# Side-chain changes in a minibinder against a Pseudomonas phage ABA sandwich domain-containing protein

The target is a phage ABA sandwich domain-containing protein from Pseudomonas.

Target sequence: MMTDRELLELAAKAIGGECLEIDDPADRLGASFYGPNDWSSGHYWNPLVDDGDALRLAAATGLIVSCDGRGIEAKTVYGAIPSACAAESEYGPHDHMARIRRAIVRAAAEIGKAME

Starting binder sequence: PSEEEYRRRVEELIREMRAFLEDDEVDEEEKESVRVALEFVKHWLMDGVPYEDVVRDLRGFLDFIRS

Predicted structure:
Amino acid sequence: MMTDRELLELAAKAIGGECLEIDDPADRLGASFYGPNDWSSGHYWNPLVDDGDALRLAAATGLIVSCDGRGIEAKTVYGAIPSACAAESEYGPHDHMARIRRAIVRAAAEIGKAME
Amino acid sequence: PSEEEYRRRVEELIREMRAFLEDDEVDEEEKESVRVALEFVKHWLMDGVPYEDVVRDLRGFLDFIRS
Repeated sequence: MMTDRELLELAAKAIGGECLEIDDPADRLGASFYGPNDWSSGHYWNPLVDDGDALRLAAATGLIVSCDGRGIEAKTVYGAIPSACAAESEYGPHDHMARIRRAIVRAAAEIGKAME
Repeated sequence: PSEEEYRRRVEELIREMRAFLEDDEVDEEEKESVRVALEFVKHWLMDGVPYEDVVRDLRGFLDFIRS
């Protein structure tokens, strides 16, 4: 079972980012995405809690998202490498957007893991 | 700006994204990213997210894929 931090580290790897350690006991470390919105501009990246970060992560990794009565699925588009797919229950606890974000992050983490 | 003005801006952005999906010059990966954004909009509107916040998030995404 991967922690949220481990998921974020792998998801960042999938898009060429780095997870930078901060001397902060509360550990707000997600991954730093290197580019216009990277950590050098003061941006804190966390697609598990930020809809914009999640949407950009899906775009950067080529993930599609489908939601139906059985759940929420994030997966690579046909022909993407590495192939990844993750699912979350659509009908679980109340925060639908959190489940969508988590499906995206888990699929991206599979991509990052395959790059190790 | 009023809530109604932001609602019109959301509707305009949705139309732009749908037009993007109809454009044969746009590659399929970009189209899939827009389909994901439309899925987010669907859930935002169902959950009652204020239109101002929807506009902000969509504008940020569109700027990202076009950069």

Every structure and every effect described here comes from computational prediction, not measurement.

## Variant 1: E39->R

How would E39->R, in the binder's second helix, change its engagement with the target?

Result: It weakens predicted engagement. The change swaps a negative charge for a positive one, but neither design has a reliable position on the target, so contacts cannot explain the loss. The starting design remains the template, the best design so far, from which each variant is made.

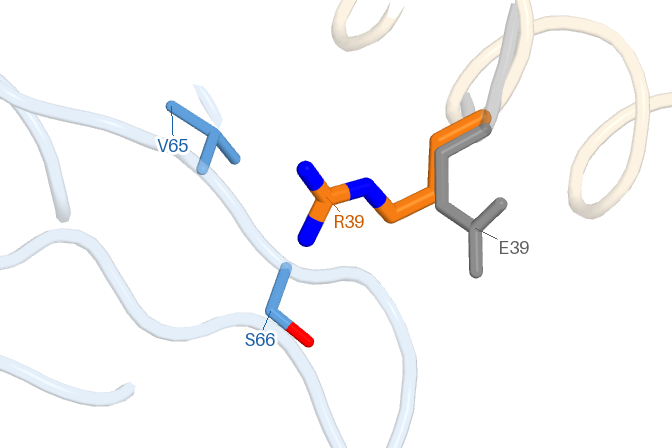
E39->R near target V65 and S66, with the old binder overlaid on the new pose, the old side chain gray, the new one orange and target residues blue. Dashes in these pictures mark polar contacts in a single prediction; a bond that most other predictions lack is treated as absent in the text.

## Variant 2: E39->M

Should E39->M be avoided?

Result: Not necessarily; it is predicted to be neutral. Methionine removes the charge and offers a flexible nonpolar chain, yet the binder's placement remains uncertain. The template keeps E39.

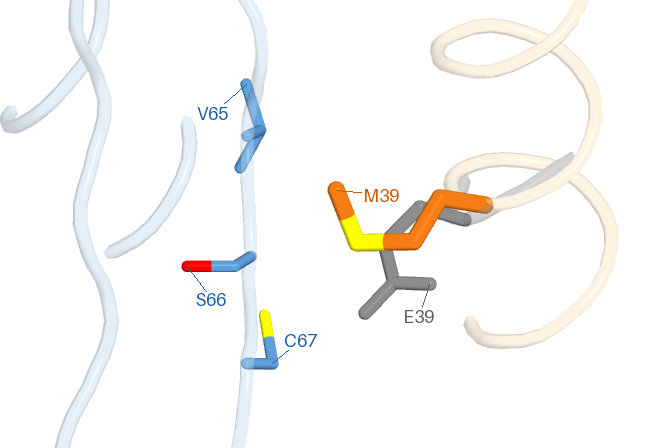
E39->M beside target V65, S66 and C67.

## Variant 3: F61->I

Does F61->I, in the binder's third helix, weaken the interaction?

Result: Yes, the modelled interaction weakens. A smaller, branched side chain replaces the aromatic ring. Neither complex is well enough defined to show what is lost, and F61 stays.

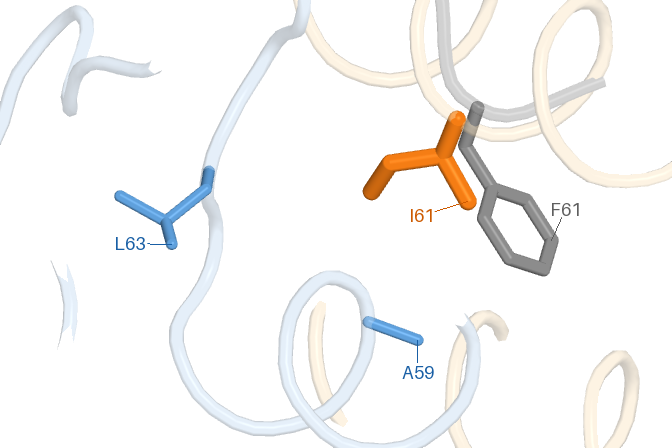
F61->I near target A59 and L63, with the old binder overlaid on the new pose.

## Variant 4: A37->S and F61->A

How would A37->S and F61->A together change engagement?

Result: They weaken computed engagement and are dropped. The binder's second helix gains a hydroxyl while its third loses a ring. Both changes reduce nonpolar character, but their effects cannot be separated, and there are no dependable contacts to compare.

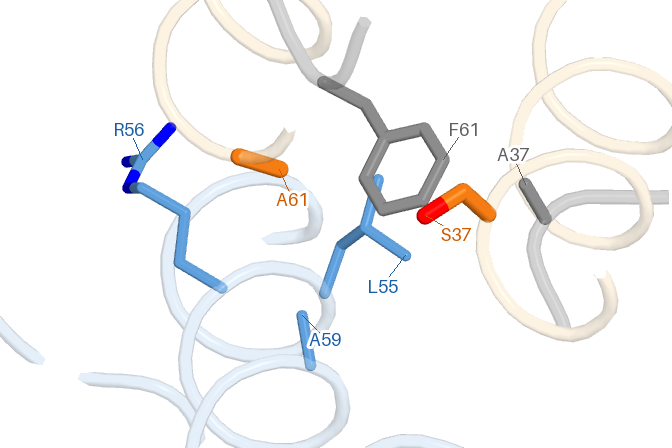
F61->A and A37->S with target L55, R56 and A59.

## Variant 5: F61->V

Should F61->V be avoided?

Result: Yes, predicted binding drops, so F61 is retained. Every variant that shrinks this residue fares worse, which suggests that its bulk is useful, although the binding geometry is still unresolved.

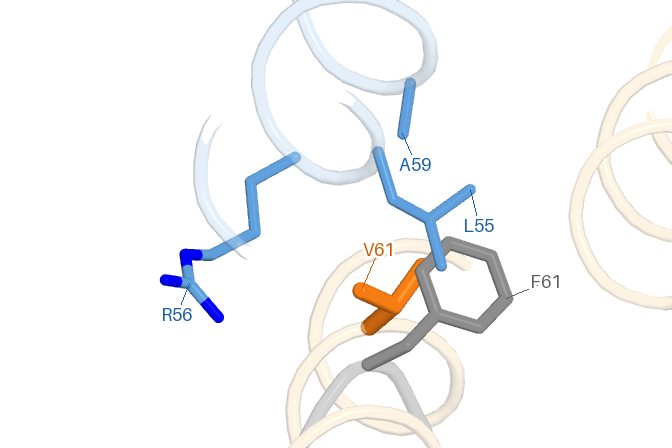
F61->V with target L55, R56 and A59.

## Variant 6: F40->L

Does F40->L, in the binder's second helix, weaken the interaction?

Result: Yes, it is expected to. Leucine keeps the position hydrophobic but lacks phenylalanine's broad, flat face. With neither design docking convincingly, the loss cannot be traced to a contact. F40 stays.

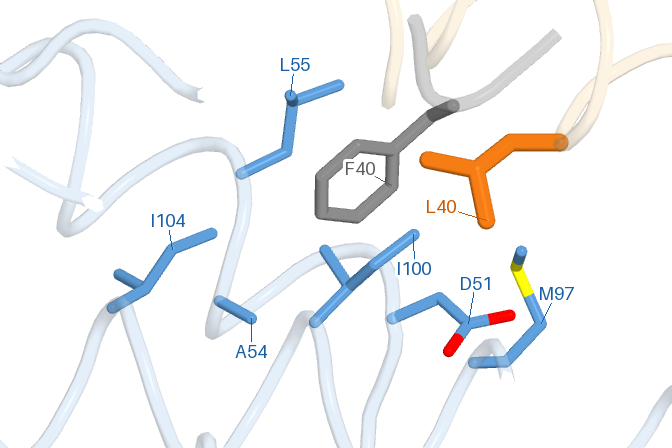
F40->L among target D51, A54, L55, M97, I100 and I104.

## Variant 7: E32->I

How would E32->I, early in the binder's second helix, change engagement?

Result: It strengthens predicted engagement. With E32 the binder has no clear placement; with I32 it settles onto the target, the new side chain resting against target I64 in a strand and V77 in a loop. These nonpolar neighbours probably suit isoleucine better than a carboxylate, which is costly to withdraw from water. This variant becomes the template.

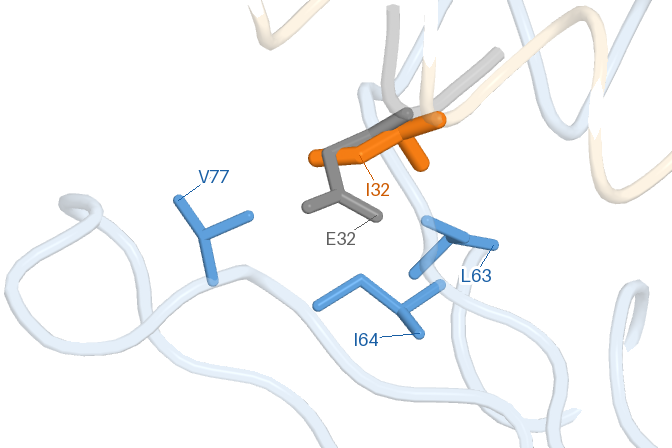
E32->I beside target L63, I64 and V77.

## Variant 8: V36->L and F64->Y

Should the pair V36->L and F64->Y be avoided?

Result: Yes, modelled binding drops. In the template, V36 in the second helix meets target L55 and V65, while F64 in the third lies against target R56. The variant loses its defined placement. Either the longer leucine or the added hydroxyl might disturb the fit, and neither is kept.

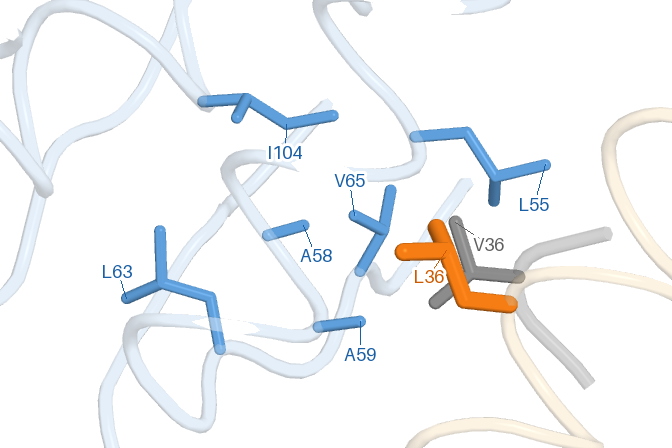
V36->L among target L55, A58, A59, L63, V65 and I104.

## Variant 9: E39->M

Does E39->M weaken the interaction when the template carries I32?

Result: No, the predicted interaction is essentially unaffected. Binder E39 lies against target C67, and M39 also reaches V65 on the same strand. The wider contact brings no clear benefit, so the template is unchanged.

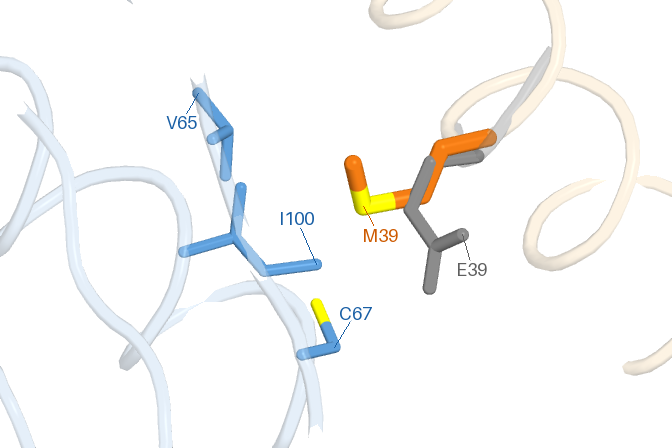
E39->M with target V65, C67 and I100.

## Variant 10: W44->Y

How would W44->Y, late in the binder's second helix, change engagement?

Result: It greatly weakens computed engagement. Binder W44 both presses against target D51 and hydrogen-bonds to it, whereas the tyrosine variant cannot be placed reliably. Tyrosine can also donate a hydrogen bond, but probably cannot match the indole's geometry and packing surface. W44 stays.

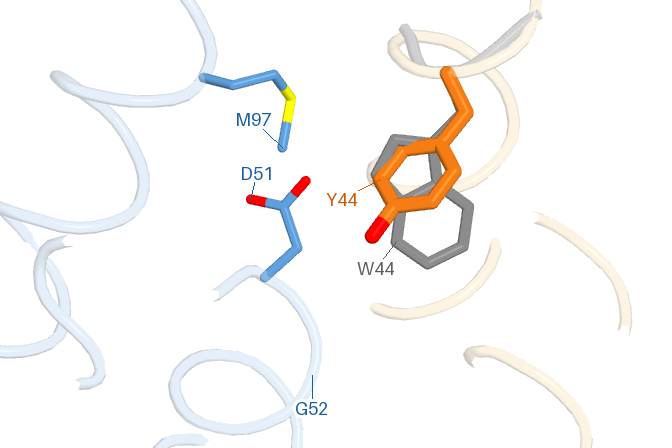
W44->Y near target D51, G52 and M97, with the variant overlaid on the earlier pose.

## Variant 11: S33->H

Should S33->H, in the binder's second helix, be avoided?

Result: Yes, binding is predicted to fall. Binder S33 only grazes target A59, and with histidine the docking becomes uncertain. There may be too little room for a ring so close to the target helix. The template keeps serine.

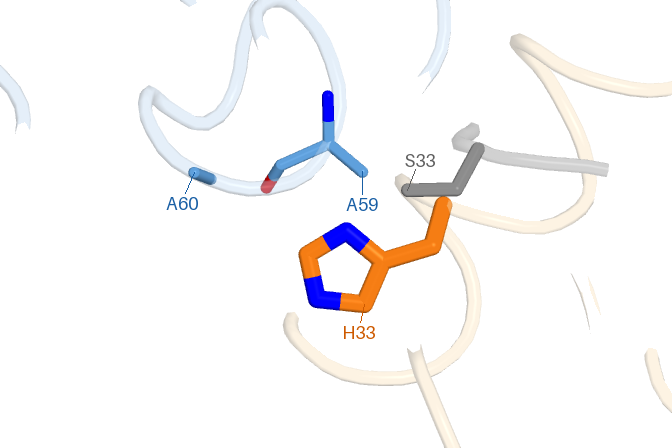
S33->H beside target A59 and A60.

## Variant 12: F20->M and E29->R

Do F20->M and E29->R together weaken the interaction?

Result: No, the modelled interaction tightens. Position 20, in the binder's first helix, makes no lasting target contact as either residue. In the second helix, E29 makes none either, while R29 brushes target A60. Arginine's reach may help, or methionine may adjust the binder's own packing, but neither can be credited alone. Both enter the template.

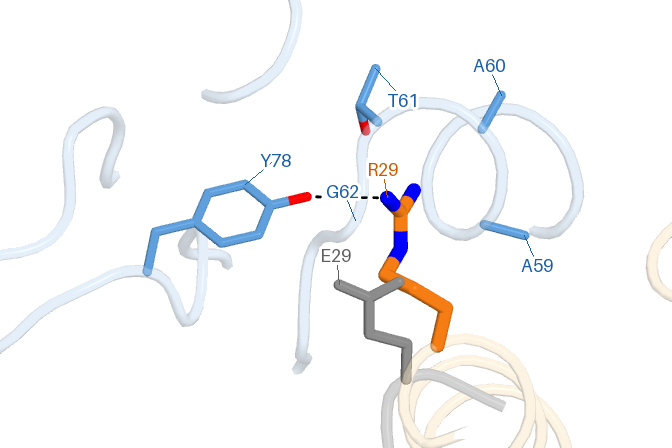
E29->R near target A59, A60, T61, G62 and Y78.

## Variant 13: E39->M

How would E39->M change engagement on the template carrying M20, R29 and I32?

Result: It strengthens predicted engagement. Where E39 meets only target C67, M39 lies along V65, S66 and C67, a stretch of strand that plausibly suits a flexible, uncharged chain. Elsewhere, binder F64 gains contact with target A60, while binder V36 parts from target I64 and binder F61 from target A59.

Because the same change is neutral on earlier templates, its benefit seems to depend on the surrounding sequence, perhaps through a small shift in how the binder sits. M39 is carried forward.

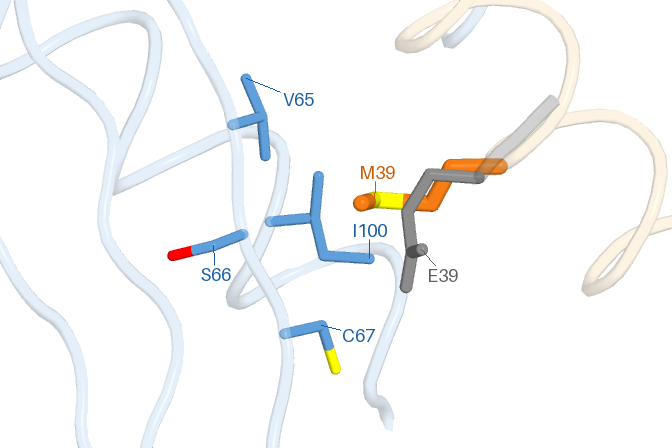
E39->M with target V65, S66, C67 and I100.

## Variant 14: F40->L

Should F40->L be avoided on this template?

Result: Yes, computed binding drops sharply. Binder F40 nestles among target D51, A54, L55, M97, I100 and I104, a mostly nonpolar site formed by helices. With leucine the complex is no longer well defined, probably because it fills that site less completely. F40 stays.

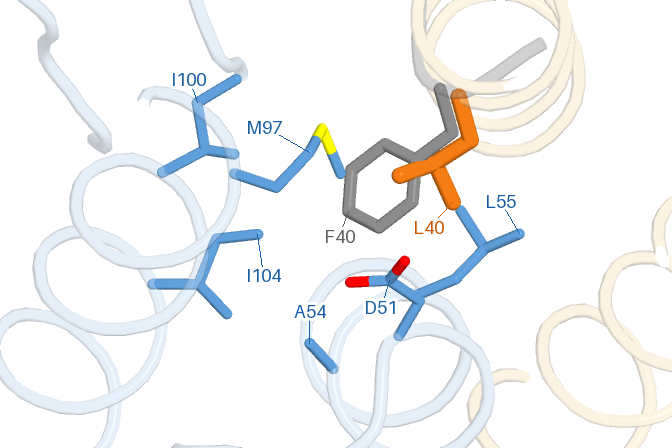
F40->L overlaid on the earlier pose, among target D51, A54, L55, M97, I100 and I104.

## Variant 15: F40->V

Does F40->V weaken the interaction?

Result: Yes, the predicted interaction is far weaker, and the variant is set aside. The binder again lacks a settled position. Valine is shorter still than leucine and presumably cannot bridge from target L55 to M97 and I100 as the ring does.

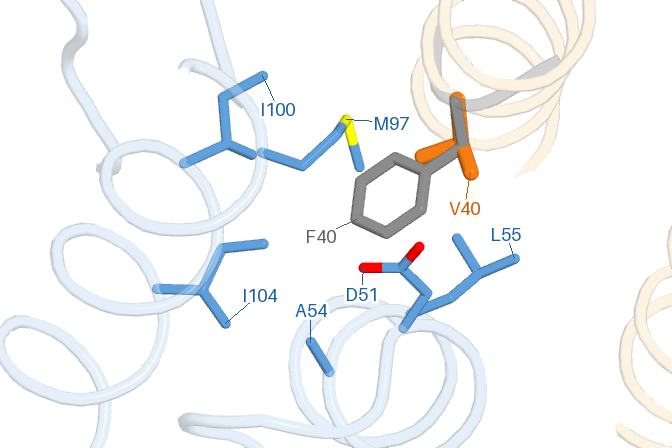
F40->V overlaid on the earlier pose, among target D51, A54, L55, M97, I100 and I104.

## Variant 16: I65->V

How would I65->V, in the binder's third helix, change engagement?

Result: It greatly weakens modelled engagement. Both side chains just skim target A59, so the contacts do not explain the loss. Isoleucine's extra carbon may support packing within the binder. The template keeps I65.

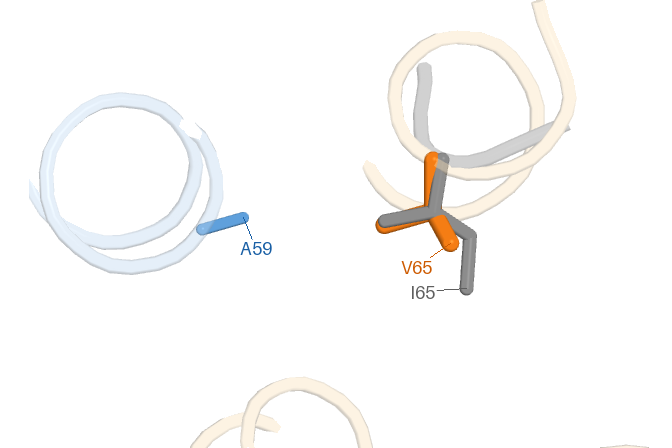
I65->V beside target A59.

## Variant 17: M46->E and D53->E

Should the pair M46->E and D53->E be avoided?

Result: Yes, expected binding drops. These positions, in the binder's second and third helices respectively, have no persistent target contact before or after. An indirect effect of charge or folding is possible, but cannot be assigned to either change. Neither is kept.

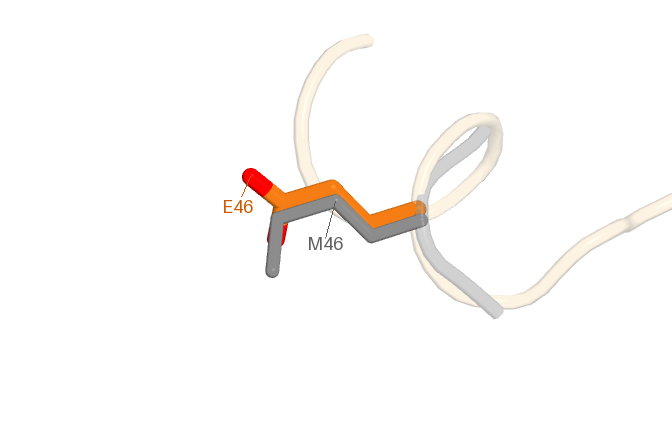
M46->E, with no target residue close enough to be drawn.

## Variant 18: A37->R

Does A37->R, in the binder's second helix, weaken the interaction?

Result: Yes, the predicted loss is large. The methyl group of binder A37 sits against target L55, while the arginine variant has no reliable placement. A long, charged chain probably cannot fit this close nonpolar contact. A37 stays.

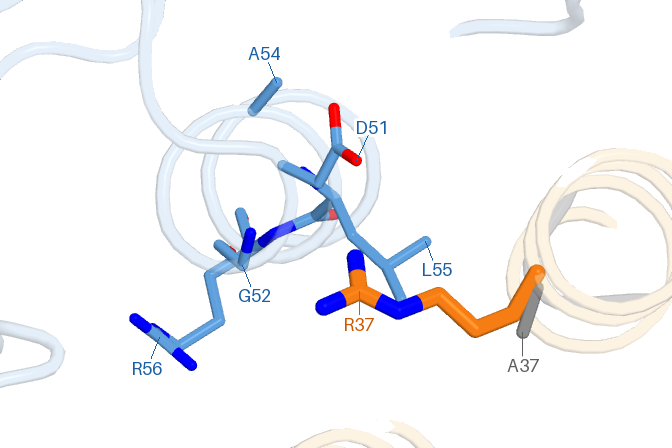
A37->R overlaid on the earlier pose, near target D51, G52, A54, L55 and R56.

## The final design: F20->M, E29->R, E32->I and E39->M

Variant 13 is the best overall, with a confidently modelled interface and far better predicted binding than the starting design.

Final binder sequence: PSEEEYRRRVEELIREMRAMLEDDEVDEREKISVRVALMFVKHWLMDGVPYEDVVRDLRGFLDFIRS

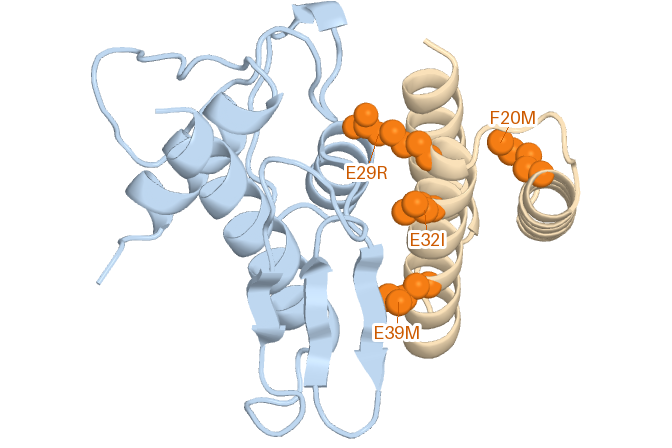
The whole final complex, with the target pale blue, the binder pale orange and side chains that differ from the start as orange spheres.

## What does this target want from a binder?

The predictions favor a largely nonpolar face on the binder's second helix. It centres on an aromatic F40 among the target's helices, with W44 hydrogen-bonding to target D51 and H43 against target M97. Along the target's strand, they favor hydrophobic I32 against I64 and, in the final sequence context, M39 across V65 to C67.

Compact binder residues suit the close approaches: S33 at target A59, V36 at target L55 and V65, and A37 at target L55. In the final model, binder R29 hydrogen-bonds to the backbone of target A60, though its contribution is never separated from that of M20. The third helix adds aromatic support, with F61 on target L55 and F64 on target R56, A59 and A60.

The predictions disfavor shrinking binder F40, F61 or I65, replacing W44 with tyrosine, placing bulky residues at 33 or 37, and using glutamate at 32 or arginine at 39.